Client: My target is a guanylate cyclase domain-containing protein from Thermomonosporaceae: MSCTNGFGNVRLMYRLVMAVDVEKYSARDAREQLRAQTELHRIINVAAQNTGLDQREWYEQVSGDGELAVLPEDVDVSVVVGDFTRQLETILGEFNRKAATRLRLRVAMHHGTLTPGPFGPAGDAPIVVSRLLDARPLRRLLADEQDRDLALIVSQSLYQDVIRTGFCSLDPEEFQPVRVNAKGIQYHGFVRRTEHARMAPVALRAAAAGGGVGLIAIPGGRA

The starting design is a 64-residue minibinder: MNEEDVKEFFKKLAEEAKSEAEYLEKVHELFSILASNDPNFSKEEKDLFGAFLEHAAKGLDYFD

Structure prediction before any mutation:
Amino acid sequence: MSCTNGFGNVRLMYRLVMAVDVEKYSARDAREQLRAQTELHRIINVAAQNTGLDQREWYEQVSGDGELAVLPEDVDVSVVVGDFTRQLETILGEFNRKAATRLRLRVAMHHGTLTPGPFGPAGDAPIVVSRLLDARPLRRLLADEQDRDLALIVSQSLYQDVIRTGFCSLDPEEFQPVRVNAKGIQYHGFVRRTEHARMAPVALRAAAAGGGVGLIAIPGGRA
Amino acid sequence: MNEEDVKEFFKKLAEEAKSEAEYLEKVHELFSILASNDPNFSKEEKDLFGAFLEHAAKGLDYFD
């Protein structure tokens, strides 16, 4: 007996899932919303190209304020978590230095189970990544650090398998555990908090190691 | 449909719109329809989607 086409080949898949939201999207007028959508798509595409990823192979569900992406089974997860994230930050920063309205992103990643569905991917992984994306600690990171362009949260399992092991280019020491409660269920993730301390090369580390820069550089030594 | 067709479409849409608000309303509606009708675009469709966004945004220049 032949299987049905399209959605008839339902099977359980194990995939890397990424969700992205634009900070304060609904506060933008329609002109700036179109610009945000356009630039988000471009920035993701360029970051993928620069890291050897083919965005055309991704399943993407695009919405006004962001997207959900399911990456191919054979993707190098360490490249997506590490190199791709760093490229997103770089390209986003370059855009924001010249933009009239900054584009600031929340990004969530989880490697888990899903099935294809007629209204997009279904199953546990899309739910987990959505809960992590809406996590209060992630939203507060952007709200509290106005100079930050990108806030990243990963699932506990993704952190343990890819980041803590040292397989990706992100420093495990930059991450802090968080608990996310949604609809009576507790999710565990890791938020990247200290990326700005590591954005500059050795010069920034040397200045931090030299102690109270403000006290030395400012006459009178005020706190 | 190719990228030149997309460019001409949005140029005409901007020229025929009564206002920037009407242009943007139509653009956002088309984007919503396009994104929701086939959530798993082919590679060719994804390339056209990029062109769609680019030329929709360039249409704003008509109102500046």
């Amino acid at each position: 007996m032949s299987c049905t086409n399209g959605f008839g080949n339902v099977r359980l898949m194990y995939r890397l899932v990424m969700a992205v939201d634009v900070e304060k999207y609904s506060a933008r007028d329609a002109r700036e919303q179109l610009r945000a959508q356009t630039e988000l798509h471009r920035i993701i595409n360029v970051a993928a190209q620069n890291t050897g990823l083919d965005q055309r192979e991704w399943y993407e569900q695009v919405s006004g304020d962001g997207e959900l992406a399911v990456l191919p089974e054979d993707v190098d997860v360490s490249v997506v978590v590490g190199d791709f994230t760093r490229q997103l930050e770089t390209i986003l920063g370059e855009f924001n230095r010249k933009a009239a309205t900054r584009l600031r992103l929340r990004v969530a990643m989880h490697h888990g189970t899903l099935t294809p569905g007629p209204f997009g991917p279904a199953g546990d992984a899309p739910i987990v990544v959505s809960r992590l994306l809406d996590a209060r600690p992630l939203r507060r990171l952007l709200a509290d650090e106005q100079d930050r362009d990108l806030a990243l949260i990963v699932s506990q399992s993704l952190y343990q398998d890819v980041i803590r092991t040292g397989f990706c280019s992100l420093d495990p020491e930059e991450f802090q555990p968080v608990r996310v409660n949604a609809k009576g269920i507790q999710y565990h993730g890791f938020v990247r908090r200290t990326e700005h301390a590591r954005m500059a090369p050795v010069a920034l580390r040397a200045a931090a190691a030299g102690g109270g820069v403000g006290l030395i550089a400012i006459p009178g030594g005020r706190a | 449909m190719n990228e030149e067709d997309v460019k001409e479409f949005f140029k005409k849409l901007a020229e025929e719109a009564k206002s920037e608000a009407e242009y943007l309303e139509k653009v956002h509606e088309l984007f919503s329809i396009l994104a929701s009708n086939d959530p798993n675009f082919s590679k060719e469709e994804k390339d056209l989607f990029g062109a769609f966004l680019e030329h929709a945004a360039k249409g704003l220049d008509y109102f500046d």

Where do they meet?

Consultant: Every structure and change in binding here is computed rather than measured. Binder helices 2 and 3 lie against a target helix bearing Arg31, Leu34, Thr38 and His41, with the binder's Leu24, Val27, His28, Ala56 and Leu60 gathered around Leu34. The site continues across the target's charged Arg56 and Glu57 to a strand carrying Tyr59 and Val62.

Client: What does Leu24Phe, in helix 2, do?

Consultant: It is predicted to bind much more weakly. Leu24 nestles against the target's Ala30, Arg31 and Leu34, whereas the phenylalanine candidate has no reliable placement on the target. A rigid ring is probably too bulky here. The starting design remains the running best.

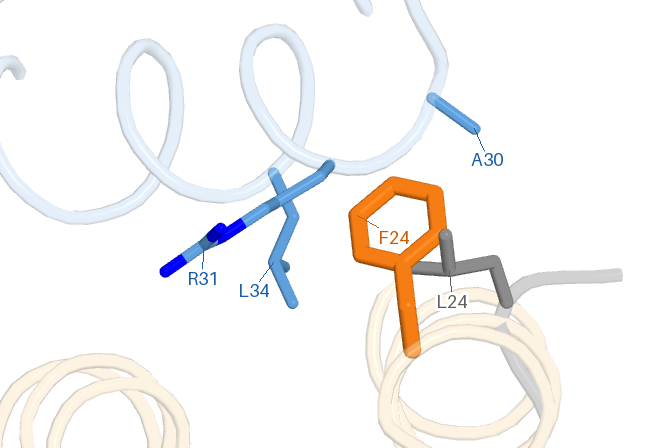
Leu24Phe, with the old side chain in gray, the new one in orange, and target residues Ala30, Arg31 and Leu34 in blue. Here and below, any dashes link polar atoms that lie close in one sampled model; the text counts only contacts that most of the models share.

Client: And Ala57Met, in helix 3?

Consultant: This candidate is predicted to bind more tightly and becomes the running best. Alanine touches the target's Thr38, while methionine reaches its Leu34 and Arg35. The long, flexible side chain plausibly buries enough nonpolar surface to outweigh losses elsewhere, including a hydrogen bond from the backbone of binder Leu53 to target Thr38.

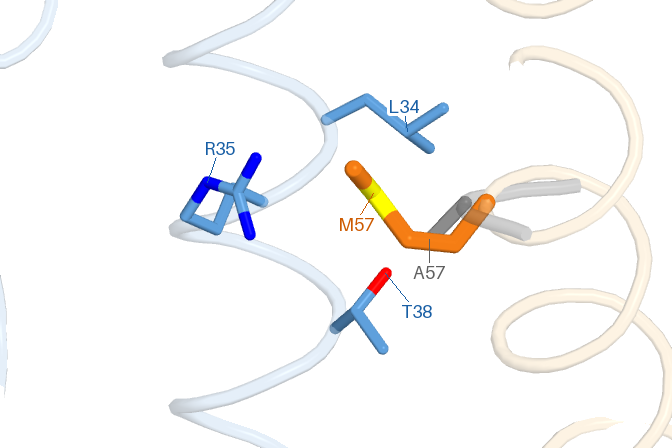
Ala57Met beside the target's Leu34, Arg35 and Thr38.

Client: How about Asn37Ser, Asp47Ser and Leu60Glu together?

Consultant: Predicted binding is far weaker, so none is kept. Binder Asn37 has no lasting target contact, but Asp47 forms a salt bridge with target Arg56, and Leu60 rests on target Arg31. The candidate gives no dependable complex. Either lost side chain could matter, though the mutations cannot be judged separately.

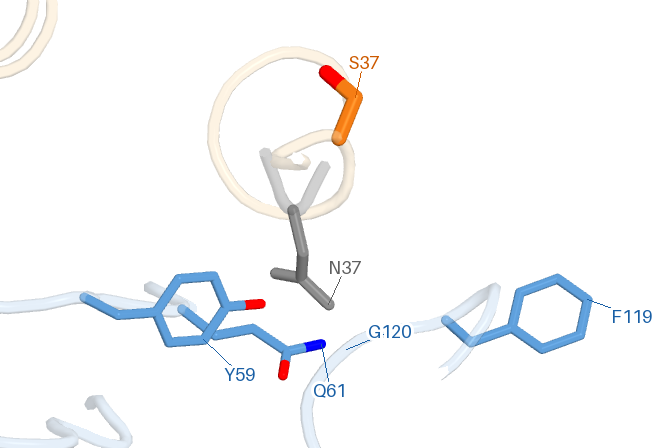
Asn37Ser with the target's Tyr59, Gln61, Phe119 and Gly120.

Client: What about Met57Glu with Asp64Ser?

Consultant: The pair is predicted to bind much more weakly and is dropped. It puts a charge where methionine covers target Leu34 and Arg35, and removes the acidic side chain at the binder's end that pairs with target Arg31. Both could be costly, but the new arrangement is too uncertain to inspect.

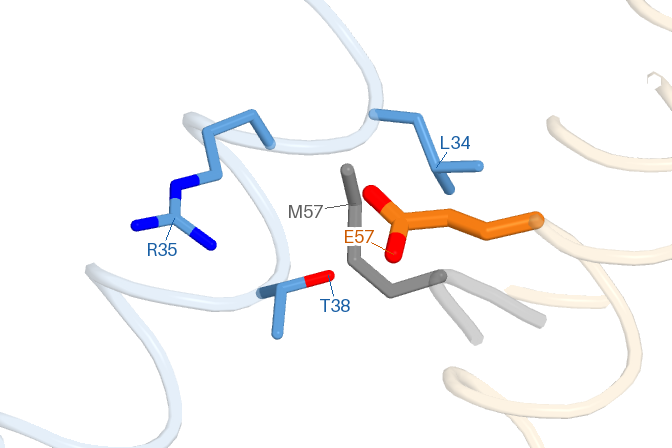
Met57Glu near target residues Leu34, Arg35 and Thr38.

Client: And Lys43Gly with Leu53Ser, both in helix 3?

Consultant: Much weaker binding is expected, leaving the running best unchanged. Lys43 makes a salt bridge to target Glu57, and Leu53 lies against target Thr38 and His41. With both shortened, no convincing binding mode emerges. Charge pairing and nonpolar contact are presumably lost, and glycine may also loosen the helix.

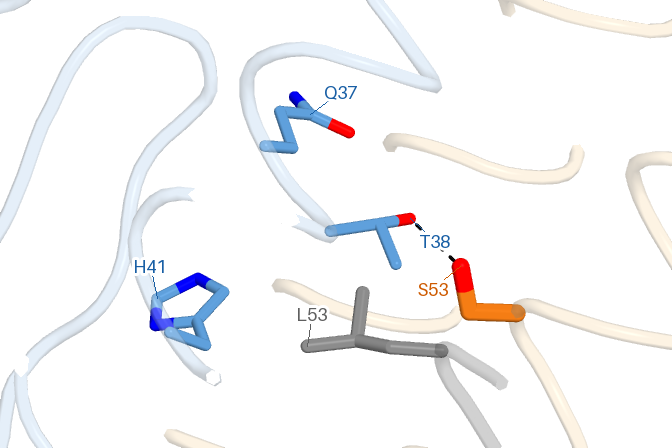
Leu53Ser alongside the target's Gln37, Thr38 and His41.

Client: What happens with Phe31Tyr and Pro39Val, in helix 2?

Consultant: The candidate is predicted to bind more tightly, and both mutations carry forward. Phe31 leans on target Leu34; tyrosine instead meets target Gln37 and Ser63, hydrogen bonding to the Ser63 backbone. Valine only grazes target Tyr59, which proline sits against. The added hydroxyl is an attractive explanation, although this pair does not isolate it.

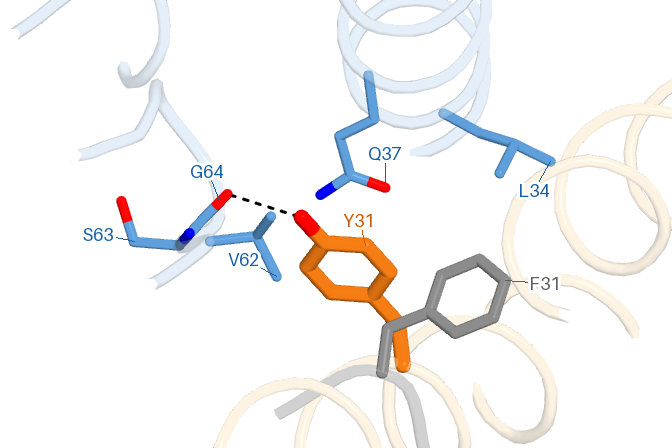
Phe31Tyr among target residues Leu34, Gln37, Val62, Ser63 and Gly64.

Client: And Asp38Leu, in the same helix?

Consultant: That is predicted to bind far more tightly, making it the running best. Aspartate merely brushes target Gln61, whereas leucine settles onto target Val62. A nonpolar side chain likely suits that valine better than a charge that prefers water. Elsewhere, binder Tyr31 gains contact with target Gly64, and binder Lys46 trades a salt bridge with target Glu60 for a hydrogen bond to the backbone of target Arg56.

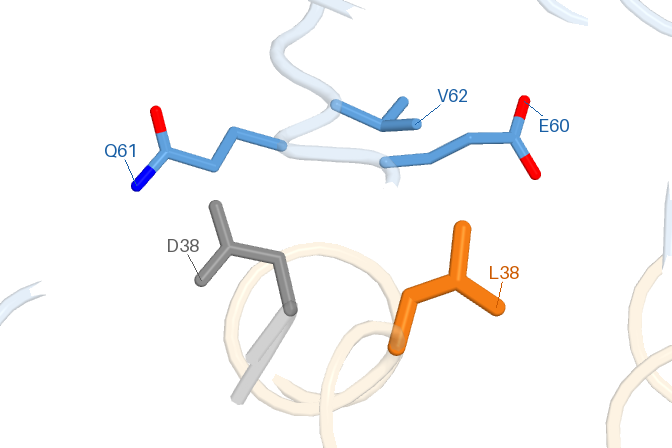
Asp38Leu next to the target's Glu60, Gln61 and Val62.

Client: How do Leu53Phe and Leu60Tyr fare?

Consultant: Together they are predicted to bind much more weakly, so both leucines stay. Leu53 fits against target Thr38 and His41, its backbone again hydrogen bonded to Thr38, and Leu60 meets target Arg31. The aromatic version cannot be placed with confidence. One or both rings may hold helix 3 away from the target.

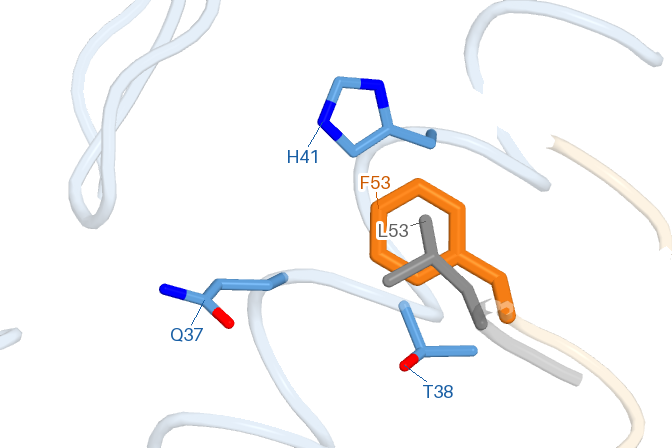
Leu53Phe with target residues Gln37, Thr38 and His41.

Client: What of Asp47Trp, Met57Phe and Leu60Gln?

Consultant: Computed binding weakens sharply, and the set is discarded. It removes the salt bridge to target Arg56, stiffens the side chain now spanning target Leu34, Arg35 and Thr38, and makes the contact with target Arg31 polar. Without a trustworthy structure, the share of each mutation is unknown.

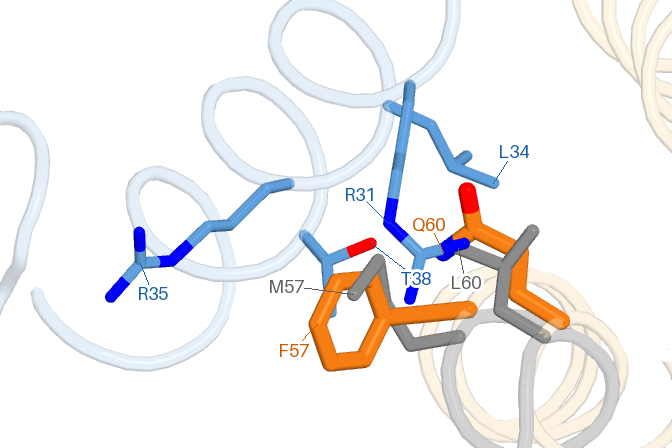
Met57Phe and Leu60Gln beside the target's Arg31, Leu34, Arg35 and Thr38.

Client: And Gly59Ala, in helix 3?

Consultant: Predicted binding is essentially unchanged, and glycine stays. Neither residue keeps in contact with the target. Alanine generally favors a helix more than glycine does, but no benefit shows here.

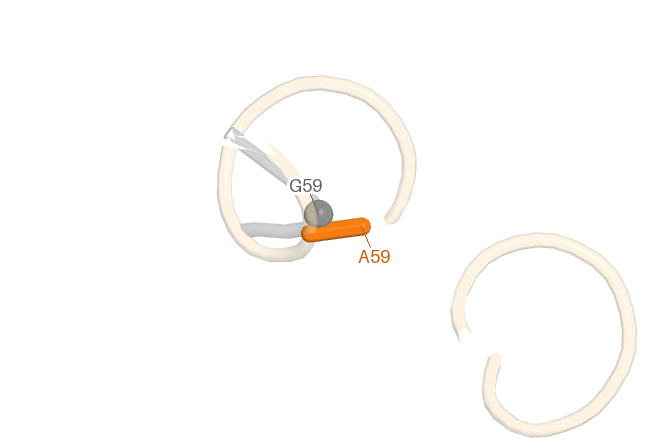
Gly59Ala, with no target residue close enough to be drawn.

Client: What do Tyr31Ala and Ala56His do?

Consultant: This candidate is predicted to bind far more weakly and is set aside. Tyr31 lies along target Gln37, Ser63 and Gly64, and alanine can supply neither its ring nor its hydroxyl. Histidine, meanwhile, may crowd target Leu34, which Ala56 touches. Both are inferences, since the candidate's position on the target is unresolved.

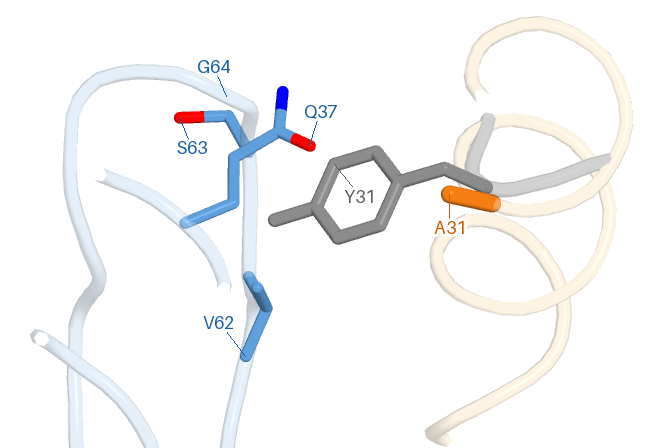
Tyr31Ala laid onto the earlier design's pose, with target Gln37, Val62, Ser63 and Gly64.

Client: How about Glu20Trp, Val39Asn and Lys46Trp?

Consultant: The prediction is much weaker binding, so none carries forward. Glu20 pairs with target Arg31, Val39 touches target Tyr59 and Gln61, and Lys46 hydrogen bonds to the backbone of target Arg56 and Trp58. No credible complex remains afterward. Tryptophan probably cannot mimic lysine's amino group, but any of these changes could contribute.

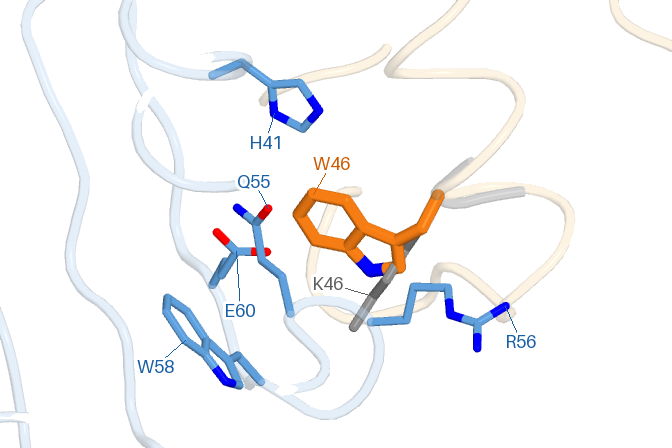
Lys46Trp laid onto the earlier design's pose, with target His41, Gln55, Arg56, Trp58 and Glu60.

Client: And Glu20Ala, Leu38Ile and Lys43Thr?

Consultant: That combination is predicted to bind much more weakly, and the running best stands. Ala20 scarcely reaches target Arg31, so that salt bridge is gone. Thr43 still touches target Arg56 but lacks lysine's bridges to target Asp54 and Glu57. Ile38 keeps the contact with target Val62, which makes the missing charges the likelier cause.

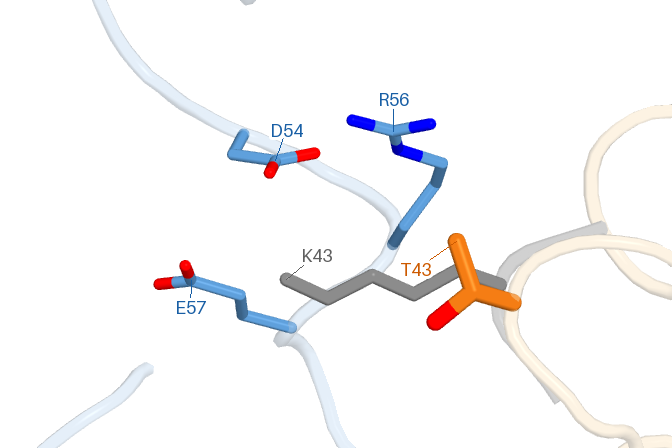
Lys43Thr near the target's Asp54, Arg56 and Glu57.

Client: What does Ala56Ile do alone?

Consultant: Modelled binding is far weaker, so alanine stays. Either residue touches target Leu34, but with isoleucine, binder Tyr31 loses its hydrogen bond to target Ser63 and its contact with Ser63 and Gly64. Extra bulk may shift the binder enough to disturb another part of the interface, which would also fit the candidate containing histidine here.

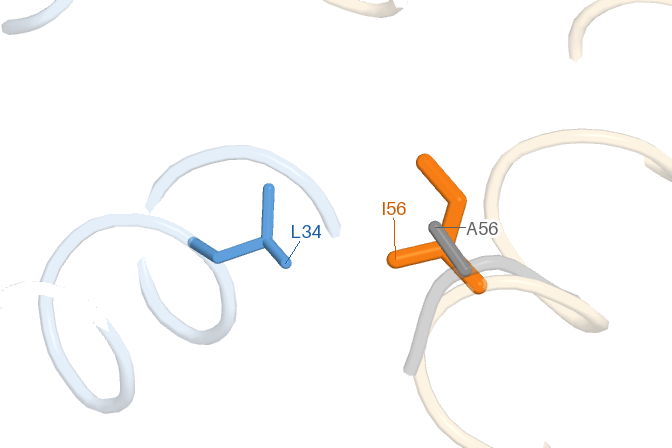
Ala56Ile beside the target's Leu34.

Client: And Gly50Ala, also in helix 3?

Consultant: It is predicted to bind about as tightly as the running best and is not adopted. Glycine and alanine both just skim target His41, so the methyl group seems to add little.

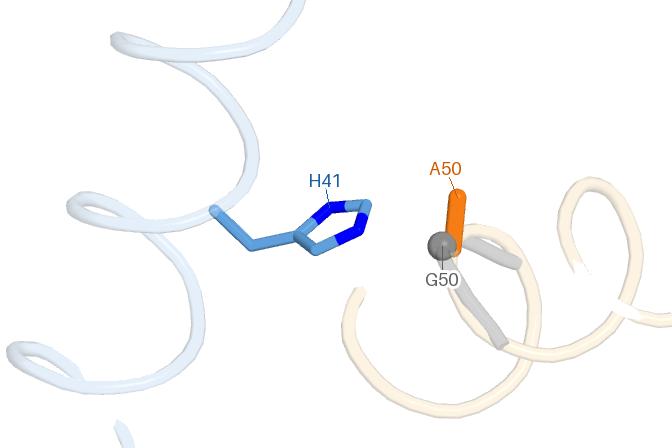
Gly50Ala with the target's His41.

Client: What about Glu20Lys, in helix 2?

Consultant: The candidate is predicted to bind much more weakly, and glutamate is retained. Glu20 forms a salt bridge with target Arg31; with lysine, the binder has no well-defined placement. Reversing the charge likely turns attraction into repulsion, and the candidates containing alanine or tryptophan here are also consistent with a need for an acid.

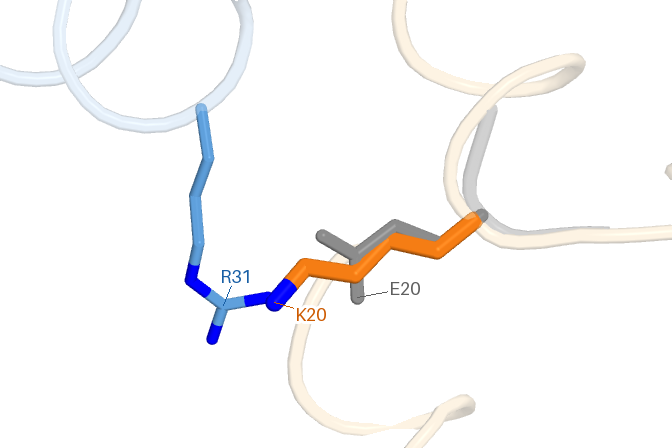
Glu20Lys laid onto the earlier design's pose, with the target's Arg31.

Client: How do Phe10Leu, Ala21Glu and Val39Pro fare?

Consultant: Together they are predicted to bind more tightly, giving a new running best. Binder positions 10, in helix 1, and 21, in helix 2, have no persistent target contact before or after. Position 39 returns to proline, keeping target Tyr59 but giving up valine's contact with target Gln61. The contacts do not explain this gain.

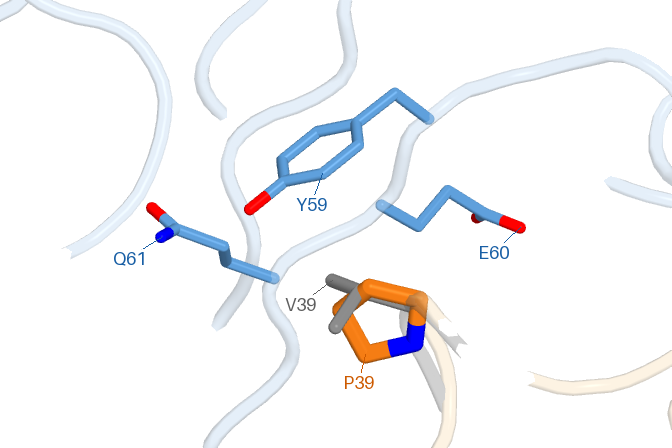
Val39Pro alongside the target's Tyr59, Glu60 and Gln61.

Client: And Leu24Val with Gly50Ala?

Consultant: Much weaker binding is predicted, so neither is kept. Leucine spans target Ala30, Arg31 and Leu34, while valine reaches only Ala30. Ala50 still just skims target His41 and made little difference alone, which points to valine. Considering phenylalanine too, position 24 appears to need leucine's size and shape.

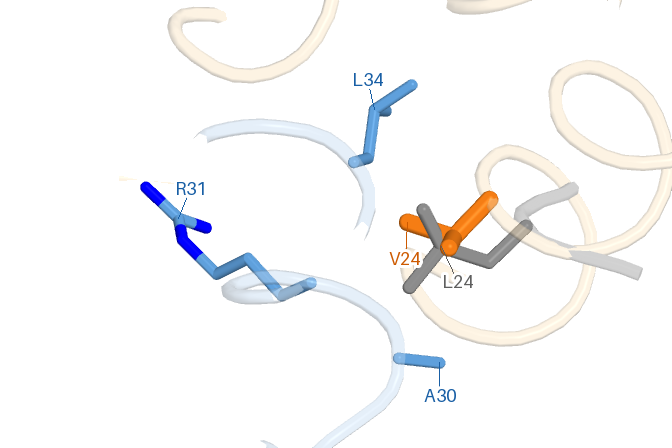
Leu24Val with target residues Ala30, Arg31 and Leu34.

Client: Which design is best overall?

Consultant: The one carrying Phe10Leu, Ala21Glu, Phe31Tyr, Asp38Leu and Ala57Met, which is predicted to bind far more tightly than the start: MNEEDVKEFLKKLAEEAKSEEEYLEKVHELYSILASNLPNFSKEEKDLFGAFLEHAMKGLDYFD

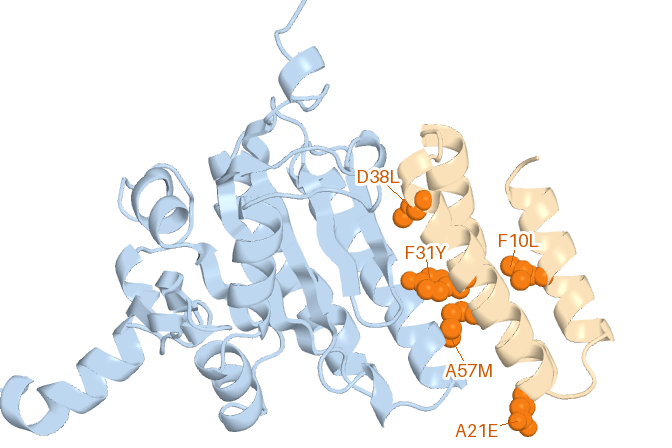
The whole final complex, with the target in pale blue, the binder in pale orange, and side chains that differ from the start as orange spheres.

Client: So what does this target want from a binder?

Consultant: The predictions favor closely fitted nonpolar side chains around target Leu34: leucine at binder position 24, a small alanine at 56 and a flexible methionine at 57, with Leu53 and Leu60 along the same target helix. At the strand, they favor binder Leu38 against target Val62, the clearest single gain, and probably binder Tyr31 bonded to the backbone of target Ser63.

They also favor complementary charges: binder Glu20 and Asp64 for target Arg31, binder Asp47 for target Arg56, and binder Lys43 for target Asp54 and Glu57, with binder Lys46 reaching the target backbone. Of these, only Glu20 is tested alone. They argue against removing or reversing those charges, enlarging position 56, making 24 bigger or smaller, and, less certainly, placing aromatic or polar side chains at 53, 57 or 60.